# Binder mutations against a Ruegeria N-acyl homoserine lactonase

The methionine that begins the target chain lay within reach of two helices and a loop of the starting binder. The target was an N-acyl homoserine lactonase from Ruegeria, possibly a single domain of it, and the binder was a 70-residue miniprotein. All structures and outcomes here were computed, and none was confirmed by experiment.

Target sequence: MSLAVLDYGLFKVHSNGRIIGISGFAIQTDENETILVDTGLPEKYATNAQSASEEDRLDEFGEVLECKPDNLPAAQLAKLGLTSEDVTLHVCTHTHIDHVGGLHAFPEAPILISANERKLAKPLYWGNARPIDWPECDYLQVEGDVRVMTQRSSISNPKLGAKCHRRCRNTPKDAL

Starting binder: GRSFFLSEGKFTKEEVEAYIDKDPEVREAAKKNPSLRIHFQVMIEYSDDISFEILKIVVRAIAAIILRNR

The predicted pose of the binder on its target:
């Protein structure tokens, strides 16, 4: 099993001047599964970050310092010799726009997410940031609360009962 | 060339290791695939805006996949 750190770009927070590296992770299992943890910013940010930030009102919370075509998840995966079709499962850590923005580029793979995050009809990024729509795909849910850094400060008692009830990824031929 | 900052003051190395050893499912997965500990440490290091509670959920998801895969 291997892990690669994916470079989705840089974001500077207005309120405190912190520069945040936006990271994802690609995990390749010994059984040829590819798990993609987060998907970065929407593709429009790699074309014109200022225009995209204004459309989504992300410019109210910070400045995208770096988002190039190379920072998109497909380009990062290509550095590992992988395509978007190789992704068998997404893990969504939280629903900030800089972590869920590329989900639509991976329509075939199911998304594992906490039940509380999934209840958001349109994910919000730090207050009034314009949400993204949920992609049309299968969702695998785990019990528990997910605390986001800026919008959900309370911690509840999470139950991590990760039941993959669905065969929502393509069943590995070896498992049949 | 990227600047990363871990969340300061939230967690010690001992707290992270104690979580891995305290959770029966994560502990079992780490025995089956020892690289899980290294991967968790790397995810903590490169996670500027992902809290430790969120990373625990990610690690449990990976652990469940490790234990399910045959």
């Amino acid at each position: 099993m291997s892990l690669a750190v994916l470079d989705y770009g840089l974001f500077k927070v207005h309120s405190n001047g912190r520069i945040i590296g936006i990271s994802g992770f690609a995990i390749q299992t010994d059984e040829n599964e590819t798990i993609l943890v987060d998907t970065g910013l929407p593709e429009k940010y790699a074309t014109n970050a200022q225009s995209a930030s204004e459309e989504d009102r992300l410019d109210e919370f910070g400045e995208v310092l770096e988002c190039k075509p190379d920072n998109l998840p497909a380009a990062q995966l290509a550095k590992l010799g992988l395509t978007s079709e190789d992704v068998t499962l997404h893990v969504c850590t939280h629903t900030h726009i800089d972590h869920v923005g590329g989900l639509h580029a991976f329509p075939e793979a199911p998304i594992l997410i906490s039940a509380n995050e999934r209840k958001l009809a349109k994910p919000l990024y730090w207050g009034n940031a314009r949400p993204i729509d949920w992609p049309e795909c299968d969702y695998l849910q785990v019990e528990g609360d997910v605390r986001v850094m800026t919008q959900r400060s309370s911690i509840s008692n999470p139950k991590l009962g990760a039941k993959c009830h669905r065969r929502c990824r393509n069943t590995p031929k070896d498992a049949l | 060339g990227r600047s990363f900052f871990l969340s300061e003051g939230k967690f010690t190395k001992e707290e992270v290791e104690a979580y891995i050893d305290k959770d029966p499912e994560v502990r079992e997965a780490a025995k089956k695939n020892p690289s899980l500990r290294i991967h968790f440490q790397v995810m903590i290091e490169y996670s500027d805006d992902i809290s430790f509670e969120i990373l625990k959920i990610v690690v449990r998801a990976i652990a469940a996949i490790i234990l399910r895969n045959r």

Binder helix 3 initially lay across target M1, L3, V5 and F25. The loop after it reached target I20 and H99, and helix 4 ran past target T93, V37, I27 and I35. A script chose the mutations, and each candidate was built on and compared with the working design, the best one so far.

## Candidate 1: R60K

R60K left predicted affinity about where it was. Neither arginine nor lysine at this helix 4 position held a steady contact with the target, so although the pose shifted, there was little to lose. The starting binder remained the working design.

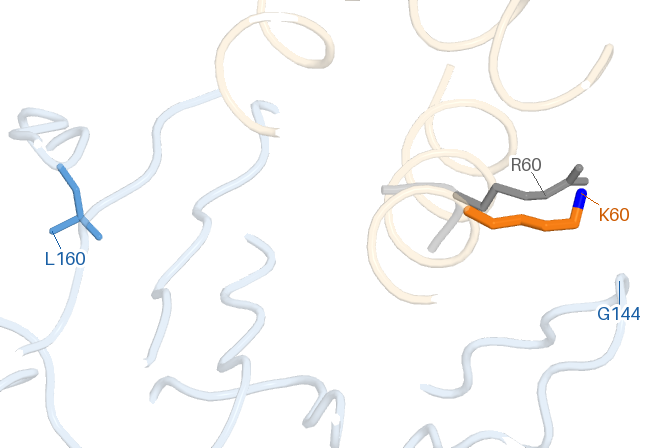
Binder R60K near target G144 and L160, with the old side chain in gray, the new one in orange and target residues in blue. In every panel, a dashed line is a polar contact in that particular model; the text counts only contacts that most of the models share.

## Candidate 2: I57F and V58L

I57F and V58L together ranked better, and both were carried forward. In helix 4, binder I57 had only grazed target V142 and V146, whereas F57 packed against L112, I113, S114 and V146. Binder L58 kept the valine's contact with target V37 and added T93. The larger side chains probably filled this mostly nonpolar surface more completely, though neither could be credited alone.

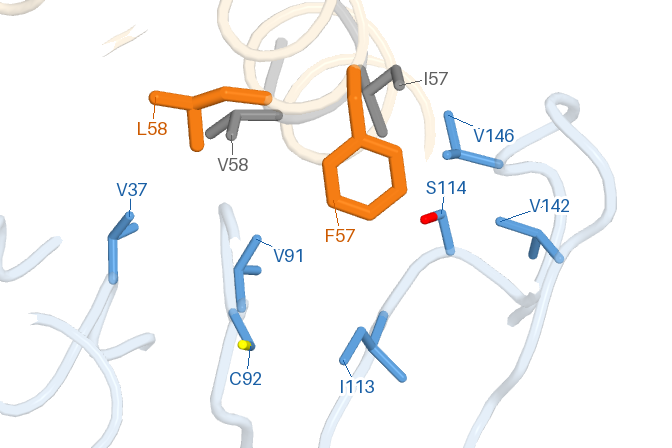
Binder I57F and V58L with target V37, V91, C92, I113, S114, V142 and V146.

## Candidate 3: S47V

S47V was expected to hurt and was dropped. In the loop after helix 3, valine packed against target F25, which serine had only brushed. However, the pose moved, and binder D48 lost both its packing on target I20 and its hydrogen bond to the backbone of G21. A branched side chain may have unsettled the loop at a cost greater than the new contact was worth.

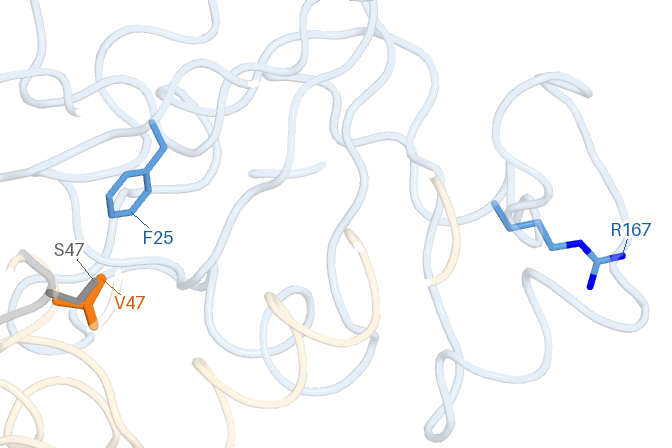
Binder S47V beside target F25 and R167.

## Candidate 4: Y46L

With Y46L, predicted affinity fell sharply, and the tyrosine stayed. Binder Y46, in helix 3, had rested on target V5 and F25 and made a backbone hydrogen bond to S23. The leucine variant could not be placed with confidence. Leucine is hydrophobic too, so the result suggested that this spot needed the flat shape of a ring.

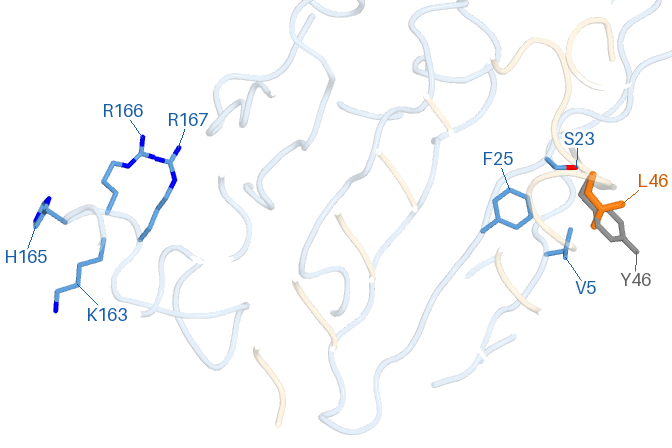
Binder Y46L among target residues including V5, S23 and F25.

## Candidate 5: L36V and F57L

Combining L36V with F57L made the binder far less likely to bind, by the model, and neither was kept. Binder L36 in helix 3 had touched target M1, while F57 had covered L112, I113, S114 and V146. No reliable pose emerged. Both side chains shrank, so lost packing at either site could have been responsible.

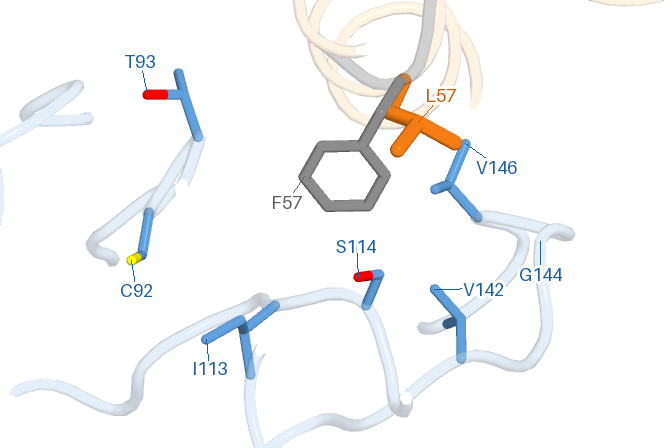
Binder F57L, laid onto the earlier design's pose, near target residues including I113, S114 and V146.

## Candidate 6: N33D

The predicted effect of N33D was neutral, and it was not adopted. This binder loop position traded packing against target M1 for a hydrogen bond to its backbone, apparently an even exchange.

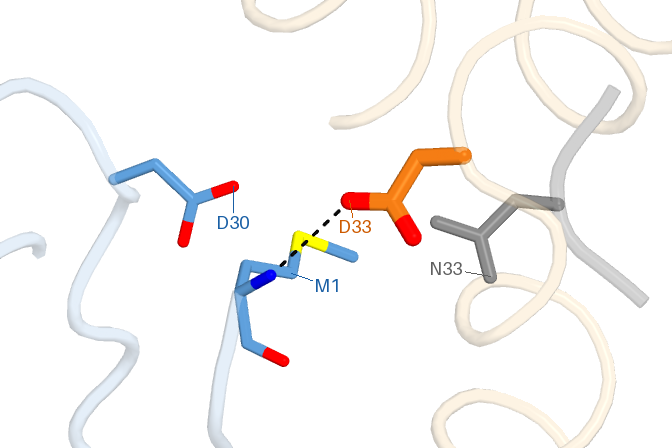
Binder N33D next to target M1 and D30.

## Candidate 7: I50F

Predicted affinity rose with I50F, which joined the working design. In the loop before helix 4, isoleucine had packed on target T93, and phenylalanine reached H94 as well. An aromatic ring can sit well against a histidine, which may have outweighed the loss of a hydrogen bond from binder N69 to target E31 as the pose shifted.

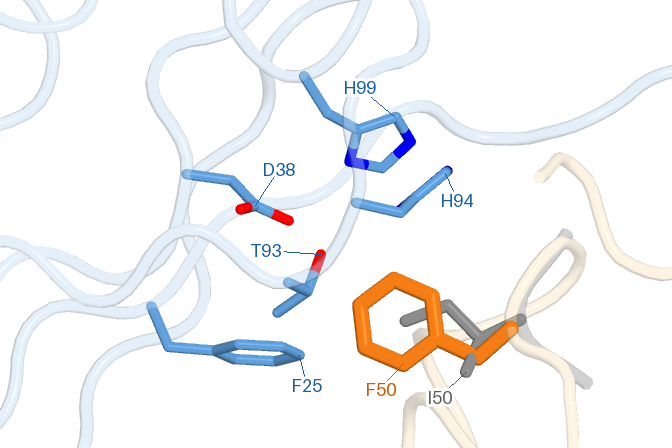
Binder I50F with target F25, D38, T93, H94 and H99.

## Candidate 8: L36P and L67F

The L36P and L67F pair ranked far worse and was discarded. Binder L36 had lain against target M1, L67 in helix 4 had made no lasting contact, and the variant had no dependable pose. Proline lacks the backbone hydrogen that a helix uses, making damage to helix 3 plausible, but L67F could not be ruled out.

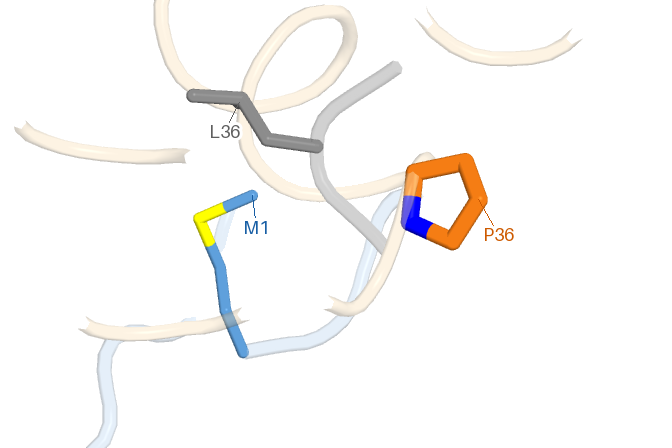
Binder L36P, laid onto the earlier design's pose, beside target M1.

## Candidate 9: F57I and N69D

F57I with N69D had a strongly negative predicted effect, so the working design stood. Binder F57 had packed on target L112, I113, S114 and V142, while isoleucine only skimmed V142 and V146. In the binder's terminal loop, D69 gave up the asparagine's contact with target E31, perhaps through charge repulsion, and scarcely reached K159. Binder L58 also moved from target T93 to V91, and I65 lost L89. The result fitted a need for bulk at position 57 without isolating it.

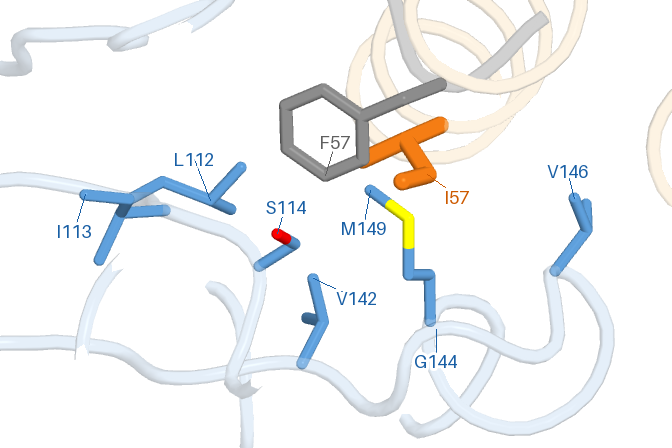
Binder F57I near target residues including L112, I113, S114, V142 and V146.

## Candidate 10: M43I

M43I was expected to help and became part of the working design. Both side chains packed from helix 3 onto target L3 and F25, so the contacts did not explain the gain. The stiffer isoleucine may have fitted this hydrophobic patch more snugly in the shifted pose.

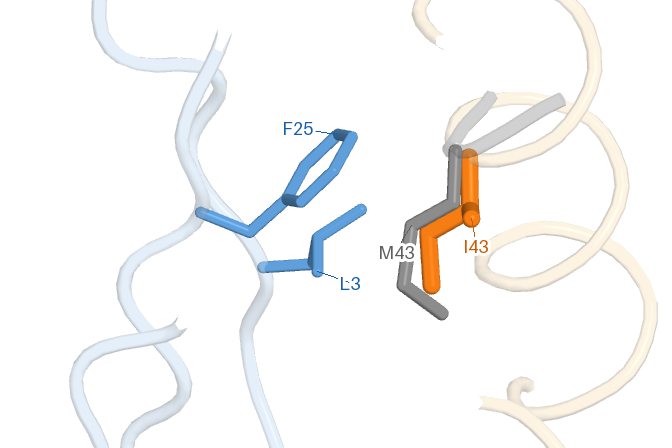
Binder M43I against target L3 and F25.

## Candidate 11: G1S and Y46H

G1S and Y46H together ranked about level with the working design and were not retained. The binder's first residue made no stable contact either way. Binder H46 preserved the tyrosine's packing on target V5 and F25 and its backbone hydrogen bond to S23, while D48 gained a backbone hydrogen bond to target R18. Set against Y46L, this suggested that a flat ring mattered more than hydrophobicity alone.

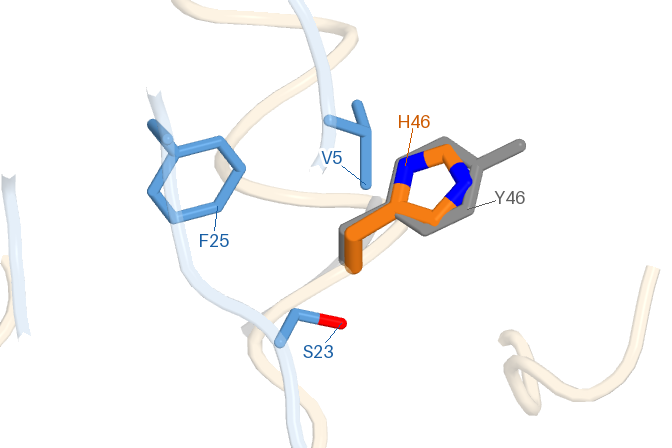
Binder Y46H with target V5, S23 and F25.

## Candidate 12: F4Y

F4Y made no real difference to predicted affinity and was set aside. Binder F4, in the opening loop, had packed on target F11, H96, D98 and W126, but tyrosine held no steady contact. Either that packing contributed little, or a new salt bridge between binder E25 and target R147 made up for it.

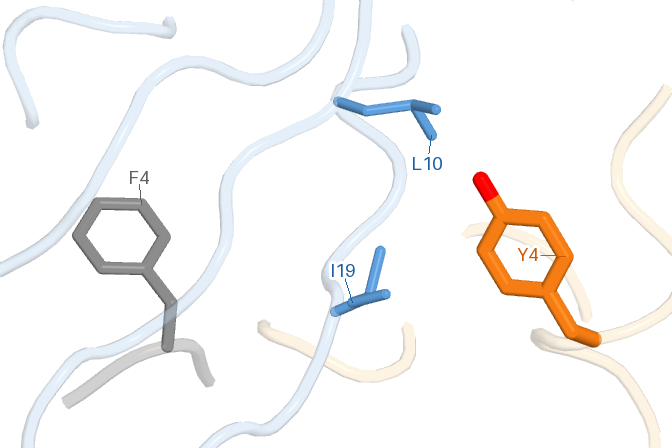
Binder F4Y near target L10 and I19, with the old binder laid onto the new pose.

## Candidate 13: R60K

Tried on the current working design, R60K again ranked about the same, and arginine stayed. By now binder R60 packed on target D145 and V146 and formed a salt bridge with D145. Lysine kept only the V146 contact, and binder F4 lost target F11. The salt bridge therefore seemed dispensable.

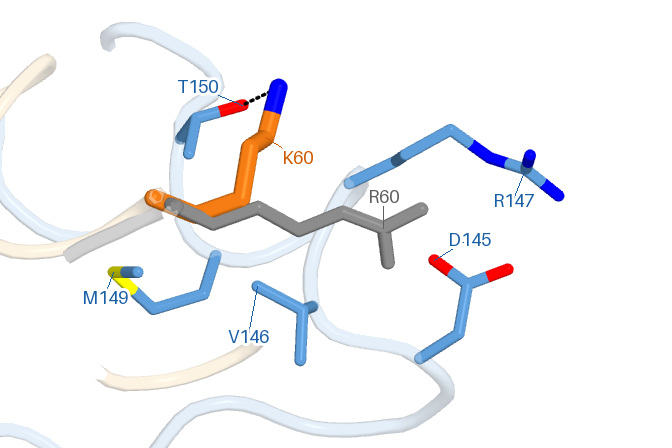
Binder R60K with target D145, V146, R147, M149 and T150.

## Candidate 14: I62V

I62V lowered predicted affinity and was not carried forward. From helix 4, isoleucine had spanned target M1 and I27, but valine, one carbon smaller, reached only I27. Binder H39 also lost its hydrogen bond to the M1 backbone, suggesting that I62 helped hold the target's terminus in place. Elsewhere, binder F4 lost target F11 and binder F5 gained target I20.

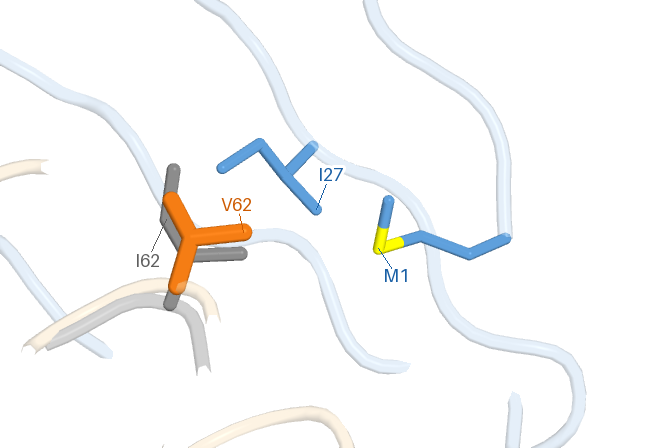
Binder I62V beside target M1 and I27.

## Candidate 15: R70H

R70H was expected neither to help nor to hurt, and was left out. The binder's last residue had no consistent target contact in either form. With the pose shift, binder D48 gained a backbone hydrogen bond to target R18, F50 picked up target F25, and F4 lost target F11.

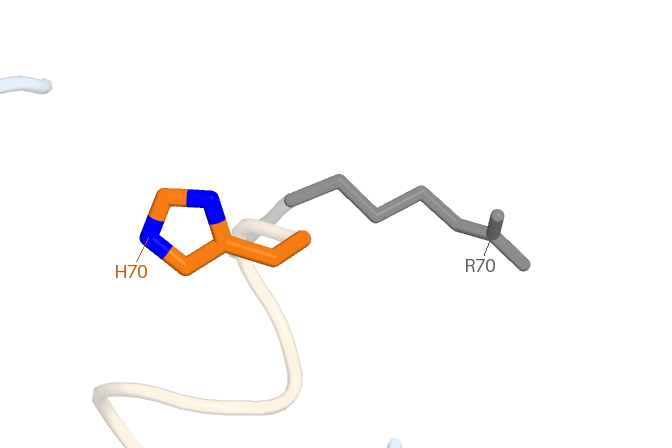
Binder R70H, with no target residue close enough to be drawn.

## Candidate 16: S51Y

S51Y made binding less likely, by the model, so serine was kept. Neither residue, in the loop before helix 4, touched the target steadily, leaving the decline without a direct explanation. The altered pose paired target R147 with binder E25 in a salt bridge, but also brought it near the like charge of binder R60.

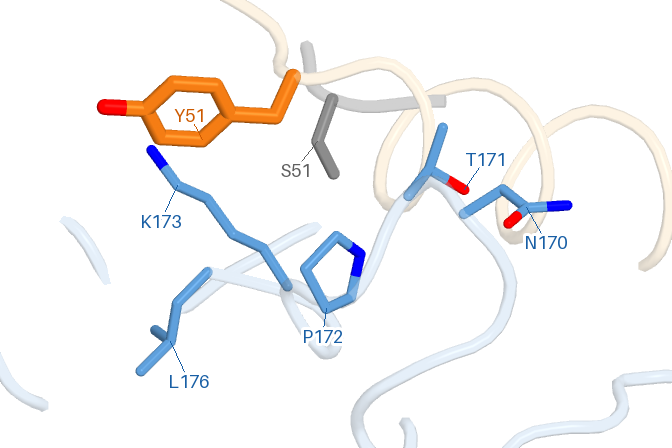
Binder S51Y near target N170, T171, P172, K173 and L176.

## Candidate 17: R2S

Predicted affinity held steady with R2S, which was not taken up. Binder R2, in the opening loop, had formed a salt bridge with target D7 in the starting design, but no longer made a stable contact, and neither did serine. Binder F4 again slipped off target F11.

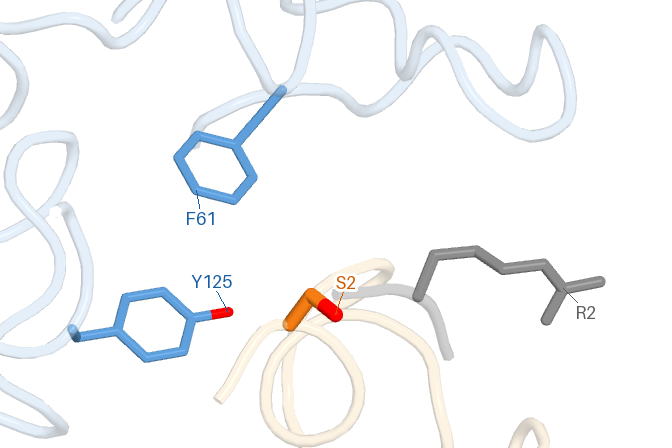
Binder R2S near target F61 and Y125, with the old binder laid onto the new pose.

## The resulting design

The best design was candidate 10, carrying M43I, I50F, I57F and V58L. It ranked far better than the start, and its interface was predicted with confidence.

Final binder: GRSFFLSEGKFTKEEVEAYIDKDPEVREAAKKNPSLRIHFQVIIEYSDDFSFEILKFLVRAIAAIILRNR

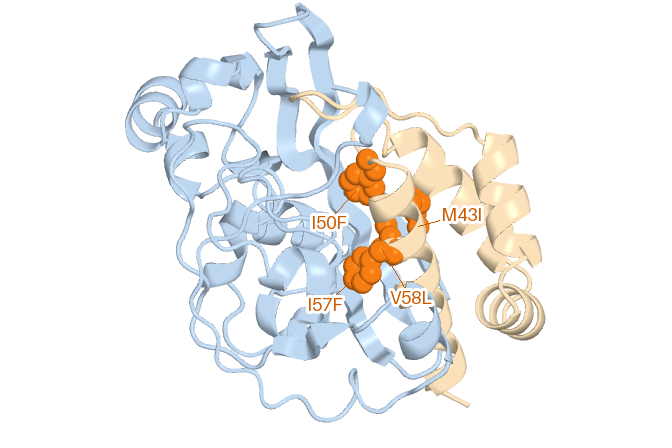
The whole final complex, with the target in pale blue, the binder in pale orange and side chains that differ from the start as orange spheres.

## What this target wants from a binder

The predictions favored close hydrophobic packing from helices 3 and 4 and the loop between them. On the binder, that meant isoleucine at 43 against target L3 and F25, a flat ring at 46 over target V5 and F25, and phenylalanine at 50 against target T93, H94 and H99. Binder F57 and L58, favored as a pair, covered target V37, V91, T93 and L112 to S114. Around target M1, the model preferred binder I62 to valine, with binder L36, H39 and I66 completing the contact.

The predictions argued against leucine at binder position 46, valine at 47 or 62, and tyrosine at 51. Replacing L36 or shrinking F57 also looked risky, although those mutations were only tested in pairs. Substitutions near the binder's ends and at N33 and R60 mostly changed little, so filling the target's nonpolar surface appeared to matter more than charge pairing at its edges.